# Antibody substitutions at a mixed polar and hydrophobic site on a bacterial VOC family protein

The site on this bacterial VOC family protein posed a problem of mixed chemistry: hydrophobic strand residues lay among polar loops and charges of both signs. An antibody Fv had to cover the nonpolar surface while accommodating the polar groups around it.

Target sequence: MILGIEHTAIASPDPAALAQWYVDTLGFVINYRGSTAFFVKAPNGTMIEIIPAEGDRGGNTLKTPGLRHLALTVGDFEAALAELRAKNVHFLSEPSESKGNKVVFFTDPEGNILHLLYRATPLA

Starting Fv: VH: EVQLQQSGPELVKPGASVKISCKASGYTFTRYMIHWVKQSHGKSLEWVGYTVLLIDYKGYNQKFKSKATLTLDNSSRTAYMELRSLTSEDSAVYYCVRVPIGRDGGLFDYWGQGTTLTVSS VL: DIKMTQSPSSMYASLGERVTITCKASQGISNQVSWFQQKPGKSPKTLIYRASTLNDGVPSRFSGSGSGQDYSLTISSLEYEDMGIYYCLQYYEQRNTFGAGTKLELK

Folding the sequences together gives this model.
Amino acid sequence: MILGIEHTAIASPDPAALAQWYVDTLGFVINYRGSTAFFVKAPNGTMIEIIPAEGDRGGNTLKTPGLRHLALTVGDFEAALAELRAKNVHFLSEPSESKGNKVVFFTDPEGNILHLLYRATPLA
Amino acid sequence: EVQLQQSGPELVKPGASVKISCKASGYTFTRYMIHWVKQSHGKSLEWVGYTVLLIDYKGYNQKFKSKATLTLDNSSRTAYMELRSLTSEDSAVYYCVRVPIGRDGGLFDYWGQGTTLTVSS
Amino acid sequence: DIKMTQSPSSMYASLGERVTITCKASQGISNQVSWFQQKPGKSPKTLIYRASTLNDGVPSRFSGSGSGQDYSLTISSLEYEDMGIYYCLQYYEQRNTFGAGTKLELK
Repeated sequence: MILGIEHTAIASPDPAALAQWYVDTLGFVINYRGSTAFFVKAPNGTMIEIIPAEGDRGGNTLKTPGLRHLALTVGDFEAALAELRAKNVHFLSEPSESKGNKVVFFTDPEGNILHLLYRATPLA
Repeated sequence: EVQLQQSGPELVKPGASVKISCKASGYTFTRYMIHWVKQSHGKSLEWVGYTVLLIDYKGYNQKFKSKATLTLDNSSRTAYMELRSLTSEDSAVYYCVRVPIGRDGGLFDYWGQGTTLTVSS
Repeated sequence: DIKMTQSPSSMYASLGERVTITCKASQGISNQVSWFQQKPGKSPKTLIYRASTLNDGVPSRFSGSGSGQDYSLTISSLEYEDMGIYYCLQYYEQRNTFGAGTKLELK
């Protein structure tokens, strides 16, 4: 029936610039350029759609209902972290580790919440 | 207009605790981190730590981890720093300062007026 | 923790003089340096972030430079209102540390 999540969407006041940031900083590729929207594709085939926004950004905290963040899978957490630090990415937290799972929170240039994720043991 | 209004001066005895407040207004509270900075004797600045409401996170300078507790109250748009087991070494001016999320992490763009803490016997 | 060695600790300078204050980090910090000015009785103000980016409203006579471990703040032509204490801050690895400060006084 349902096979999976094909993409998620982000509304952006500047879709071209945000798409390019995902390319330059996170190593995604732009695999579709529409008249107003972009898709950026991760190495594993998952995608983010970036569409034009209107209005002002509202607040979104840990407890605000709705979609909250994107978790980004990495193979080598320390290498990815070092690369993002060298690119002066805006981190929200220090890295943390619990039971072999490693996480660090950061944002894209528009303040959308992302985190790196390494799991020593994948969830079944 | 943007304001970070800190609580007034404190004169306290050694061994006590104090809770300094930093009330934010004139901006969207969730779009900024709040950092805390200690200034001793009108000279050295030391970073105490920070809070990020967006992800309910608190980060501390290791030197202050046993001394300070940082909290946030979104409903009142107020950040707090509690200092415990006070000694004369804790006498200082303490600042809260905001840092915009999604911009550079070193952009300390608005500072509170400071809170003077005097610990004397 | 990354140490920031700031020099000089104090200096005297004349109006119109070119002034340079330096900070050396104990490791590479990828240009993650801010510079602050504090006038007596006032809160600090940010002059420069990301080593060389001028904060809004800061006069163009201020500039920042450097890379790796070595960073500088320069005032191209000193003005009367530039007296005060100047600090660098590194913010690499989310563990912020300040330099000890440079007190700048009129000669």

All structures and binding changes were computational predictions, not measurements. Numbering is sequential along each chain. Binder residues are marked VH or VL, and unmarked residues belong to the target. Each trial modified the incumbent, the best design up to that point.

## Trial 1: VH Y50K and VH I55M

With VH Y50K and VH I55M, predicted binding deteriorated sharply relative to the starting design. VH Lys50 preserved the tyrosine's hydrogen bond to the Leu92 backbone. VH Met55 still touched Leu92 and Phe105 but exchanged Ile113 for Leu62, while VH Met33 and VH Ile101 lost contact with Leu92. Poorer coverage of this hydrophobic patch may explain the decline, although neither substitution was isolated.

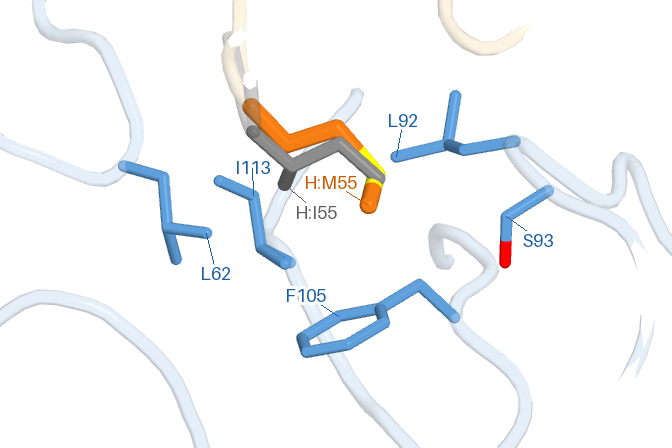
VH I55M is shown near Leu62, Leu92, Phe105 and Ile113, with the old side chain gray, the new one orange and target residues blue. Here and below, any dashes link polar atoms that lie close in one sampled model; a bond that most other predictions lack is treated as absent in the text.

## Trial 2: VH L54M and VL S30R

The modelled interaction of the VH L54M, VL S30R variant lost strength against the incumbent. VH Met54 retained Ile113 but lacked the leucine's contact with Asn60 and its backbone hydrogen bond with Leu62. VL Arg30 rested against Ala86, which the serine had only grazed, while VL Gln32 disengaged from Arg85 and Asn88. The added contact apparently did not offset these losses.

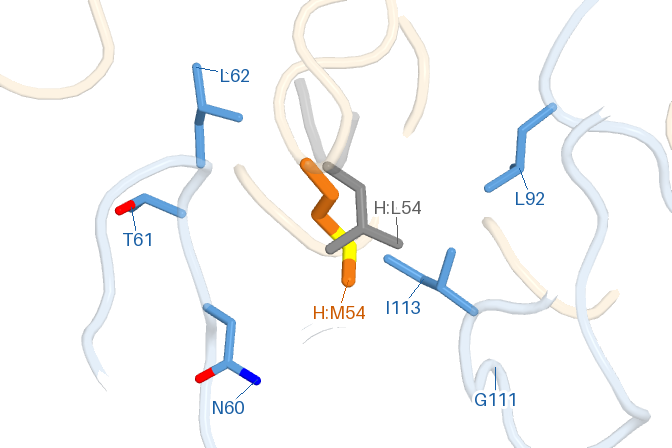
VH L54M is shown with Asn60, Thr61, Leu62 and Ile113.

## Trial 3: VH I55L and VL Q94P

Together, VH I55L and VL Q94P were expected to make binding neither stronger nor weaker. VH Leu55 covered Leu92, Phe105 and Ile113 as its isomer had. VL Pro94 lay against Glu94, giving up the glutamine's hydrogen bonds to Arg85 and the Ser93 backbone. Those bonds may have been worth little, or the changes may have offset each other. The starting design remained the incumbent.

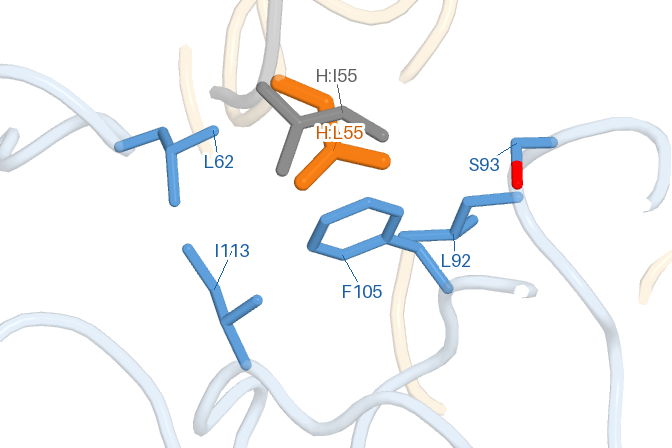
VH I55L is shown with Leu92, Phe105 and Ile113.

## Trial 4: VH T30V and VL R50P

The VH T30V, VL R50P variant was predicted to be better able to bind the target. In CDR-H1, VH Val30 touched Gly59, whereas the threonine had touched Thr61. VL Arg50 had only brushed Asn88, and the proline made no persistent contact. VH Ile55 also reached Leu62 and VH Ile101 reached Thr107, although CDR-H3 lost backbone hydrogen bonds to His90. Broader nonpolar contact plausibly helped. Both substitutions were carried forward.

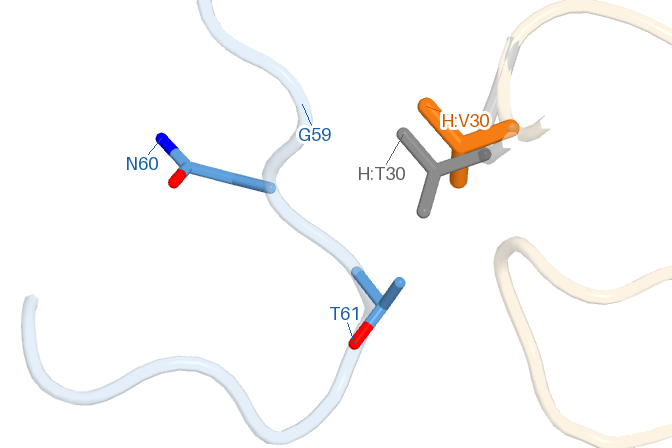
VH T30V is shown beside Gly59, Asn60 and Thr61.

## Trial 5: VH V30T

On reversion by VH V30T, computed binding deteriorated. The threonine touched both Gly59 and Thr61, so lost contact was not the explanation. Its hydroxyl may have been partly shielded from water without gaining a hydrogen bond, a cost that valine avoids. This comparison isolated a benefit of VH Val30, which was retained.

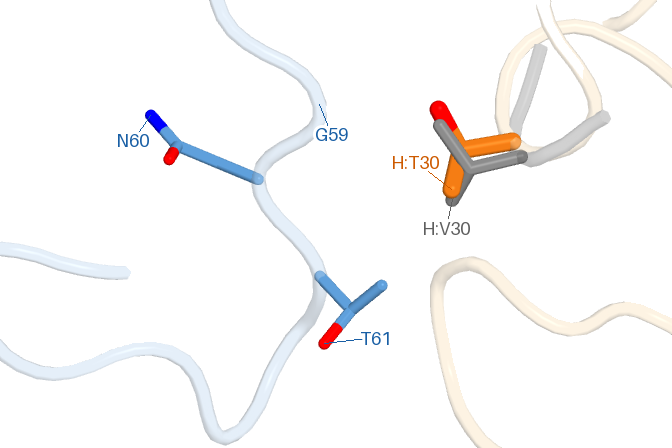
VH V30T is shown beside Gly59, Asn60 and Thr61.

## Trial 6: VH R31I and VL Y92Q

The predicted interaction of the VH R31I, VL Y92Q variant was far weaker than the incumbent's. VH Arg31 had lain against Arg57 and hydrogen-bonded to its backbone despite their like charges, and VL Tyr92 had contacted Arg85. The variant could not be placed reliably on the target, so its contacts were unknown. Either original side chain may have helped to position the Fv.

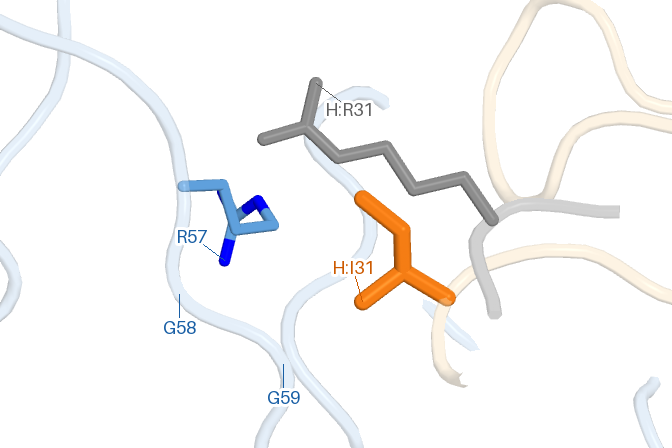
VH R31I is shown near Arg57, Gly58 and Gly59.

## Trial 7: VL Q94K

There was reason to expect that VL Q94K made binding weaker. The lysine preserved the glutamine's contact with Phe91 but not its hydrogen bond to Arg85. A positive charge near that arginine was probably unfavorable, and no salt bridge to Glu94 compensated.

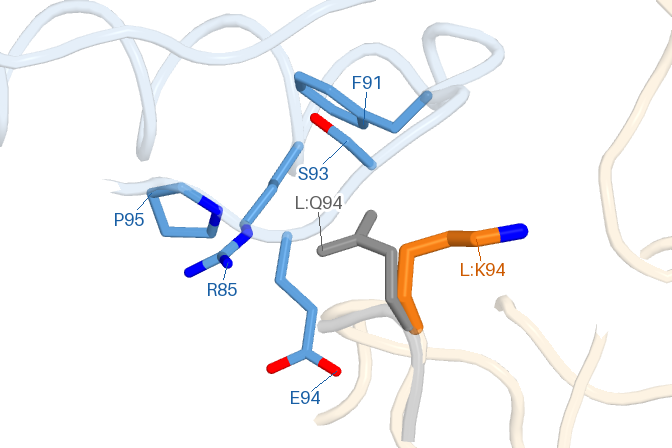
VL Q94K is shown with Arg85, Phe91 and Glu94.

## Trial 8: VH L53G

VH L53G was predicted to leave the Fv much less able to bind. The leucine had rested against Thr61, which glycine scarcely reached, and VL Gln94 lost its hydrogen bond to Arg85. New hydrogen bonds to Gly111 and His90 did not rescue the variant. Removing the side chain probably sacrificed nonpolar contact and may have loosened CDR-H2.

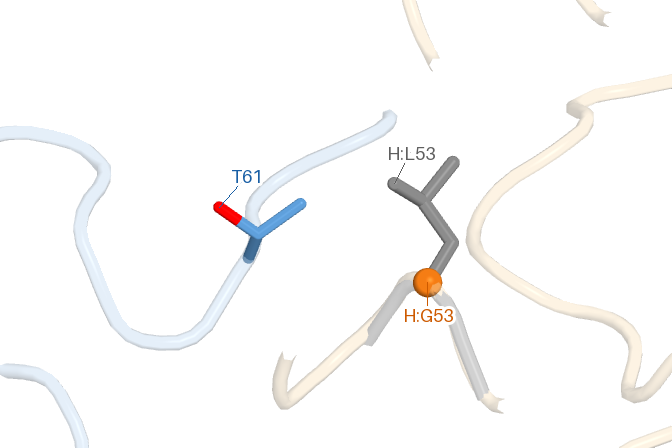
VH L53G is shown beside Thr61.

## Trial 9: VH M33L

With VH M33L, modelled binding persisted essentially unchanged. The methionine had contacted His90 and Leu92, whereas the shorter leucine only skimmed Leu92. VL Glu93 also lost its salt bridge to Arg85, while VL Gln32 gained contact with Asn88. The contacts did not readily explain this tolerance, and the incumbent was retained.

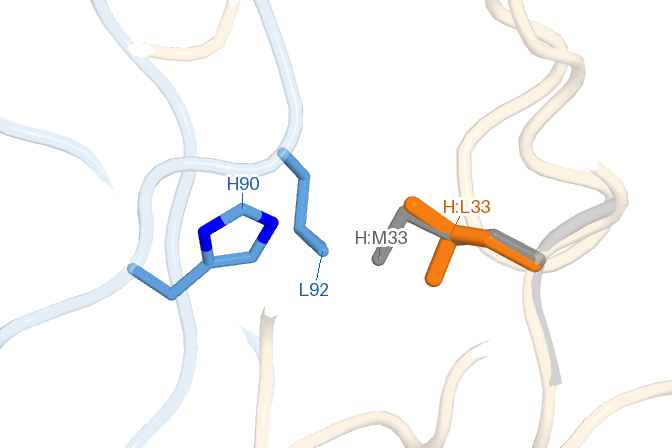
VH M33L is shown with His90 and Leu92.

## Trial 10: VL Q94I

The computed interaction of the VL Q94I variant gained strength over the incumbent. The isoleucine lay against Glu94, relinquishing the glutamine's contact with Phe91 and hydrogen bond to Arg85. Together with the tolerated proline-containing variant and the unfavorable lysine, this suggested that the CDR-L3 position suited an uncharged, nonpolar side chain, perhaps because it cost less to remove from water. VL Ile94 was carried forward.

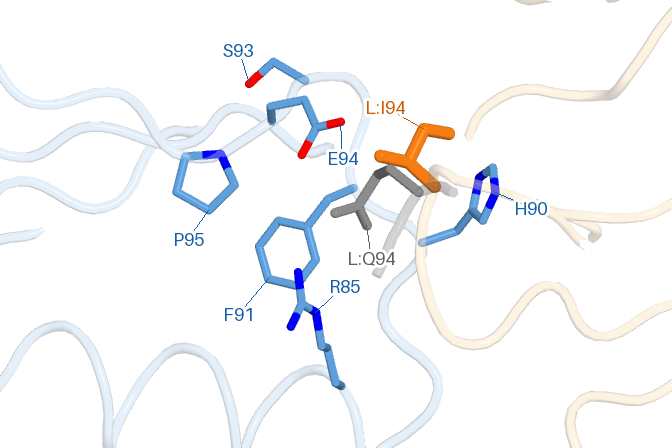
VL Q94I is shown with Arg85, Phe91, Ser93 and Glu94.

## Trial 11: VH Y50A and VH V52I

VH Y50A with VH V52I was expected to make binding much weaker. VH Tyr50 had both covered Leu92 and hydrogen-bonded to its backbone, and alanine did neither. VH Ile52 maintained the valine's contact with Leu92, but VH Met33 lost its own. Removal of the aromatic ring was a plausible cause, though crowding by the isoleucine could not be excluded.

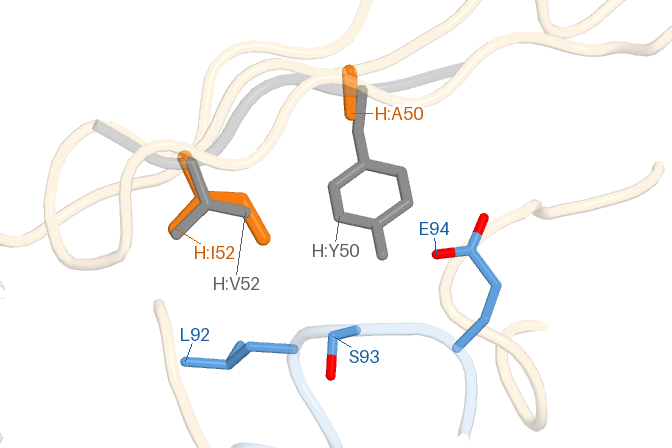
VH Y50A and VH V52I are shown with Leu92, Ser93 and Glu94.

## Trial 12: VH R103F and VL I94E

The VH R103F, VL I94E variant was predicted to be far less able to bind. Previously, VH Arg103 had formed a backbone hydrogen bond with Pro109, and VL Ile94 had touched Glu94. No dependable binding geometry emerged for the variant. The new glutamate might have been repelled by Glu94, but its effect could not be separated from that of the phenylalanine.

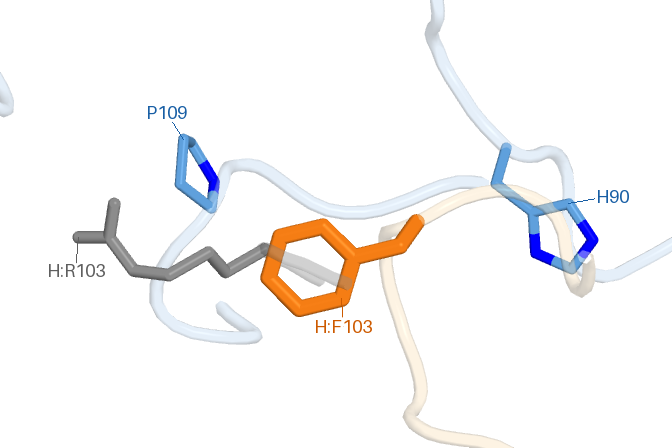
VH R103F is shown near His90 and Pro109, with the variant superimposed on the earlier design's pose.

## Trial 13: VH L53D and VH V99A

With VH L53D and VH V99A, predicted binding deteriorated markedly. VH Asp53 largely lost the leucine's contact with Thr61, and VH Ala99 lost the valine's marginal contact with His90. A new salt bridge from VH Asp56 to Lys63 did not compensate. The result echoed the glycine trial, consistent with a need for hydrophobic bulk at VH 53, although VH V99A may have contributed.

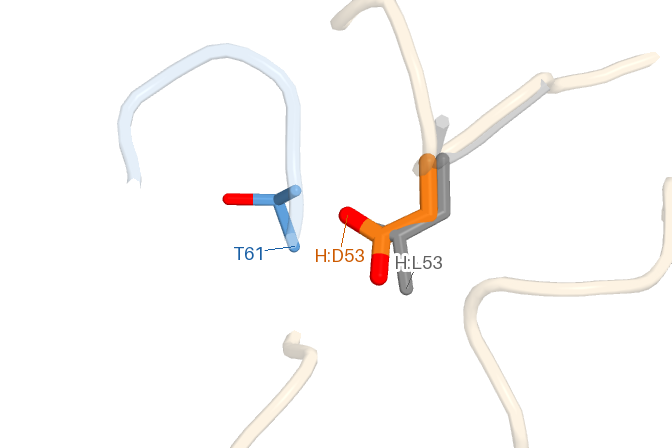
VH L53D is shown beside Thr61.

## Trial 14: VH V52M and VL E93Y

The modelled interaction of the VH V52M, VL E93Y variant lost much strength against the incumbent. VH Met52 still touched Leu92, while VL Tyr93 replaced the salt bridge to Arg85 with simple contact. CDR-H3 also lost its interactions with Thr107 and Pro109. Because that salt bridge had disappeared without evident penalty in trial 9, its loss alone was an incomplete explanation. The longer methionine may have displaced neighboring loops.

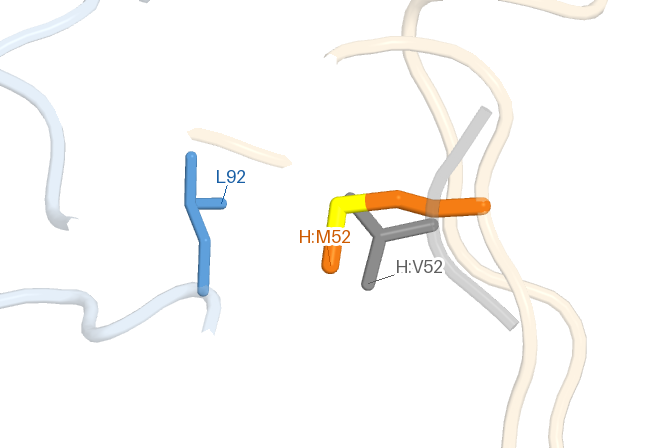
VH V52M is shown beside Leu92.

## Final design

The best design, from trial 10, carried VH T30V, VL R50P and VL Q94I. It was predicted to bind far better than the starting Fv, with a confidently modelled interface.

Final Fv: VH: EVQLQQSGPELVKPGASVKISCKASGYTFVRYMIHWVKQSHGKSLEWVGYTVLLIDYKGYNQKFKSKATLTLDNSSRTAYMELRSLTSEDSAVYYCVRVPIGRDGGLFDYWGQGTTLTVSS VL: DIKMTQSPSSMYASLGERVTITCKASQGISNQVSWFQQKPGKSPKTLIYPASTLNDGVPSRFSGSGSGQDYSLTISSLEYEDMGIYYCLQYYEIRNTFGAGTKLELK

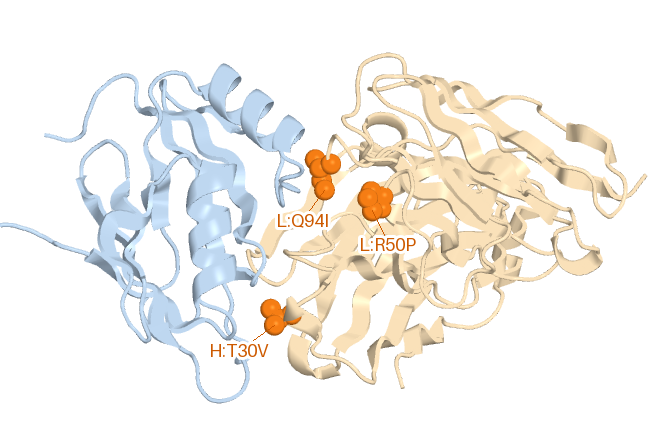
The final complex is shown with the target pale blue, the binder pale orange and side chains differing from the start as orange spheres.

## What the predictions favored

The predictions favored hydrophobic coverage centered on Leu92, supplied by VH Tyr50, VH Val52, VH Ile55 and VH Ile101, with VH Ile55 extending to Leu62, Phe105 and Ile113. Leucine appeared tolerable at VH 33 and, in one paired trial, at VH 55. Single substitutions supported valine at VH 30 beside Gly59, leucine at VH 53 against Thr61, and isoleucine at VL 94 against Glu94.

Around this core, the best design retained VH Arg31 at Arg57, backbone hydrogen bonds from VH Leu54 to Leu62 and VH Arg103 to Pro109, VL Tyr92 and VL Glu93 at Arg85, and a salt bridge from VL Arg95 to Glu94. Their individual contributions were not established.

The predictions argued against glycine at VH 53, threonine at VH 30 and lysine at VL 94. On the less certain evidence of paired substitutions, they also disfavored removing the VH Tyr50 ring, enlarging VH Val52, or placing an acidic side chain at VH 53 or VL 94.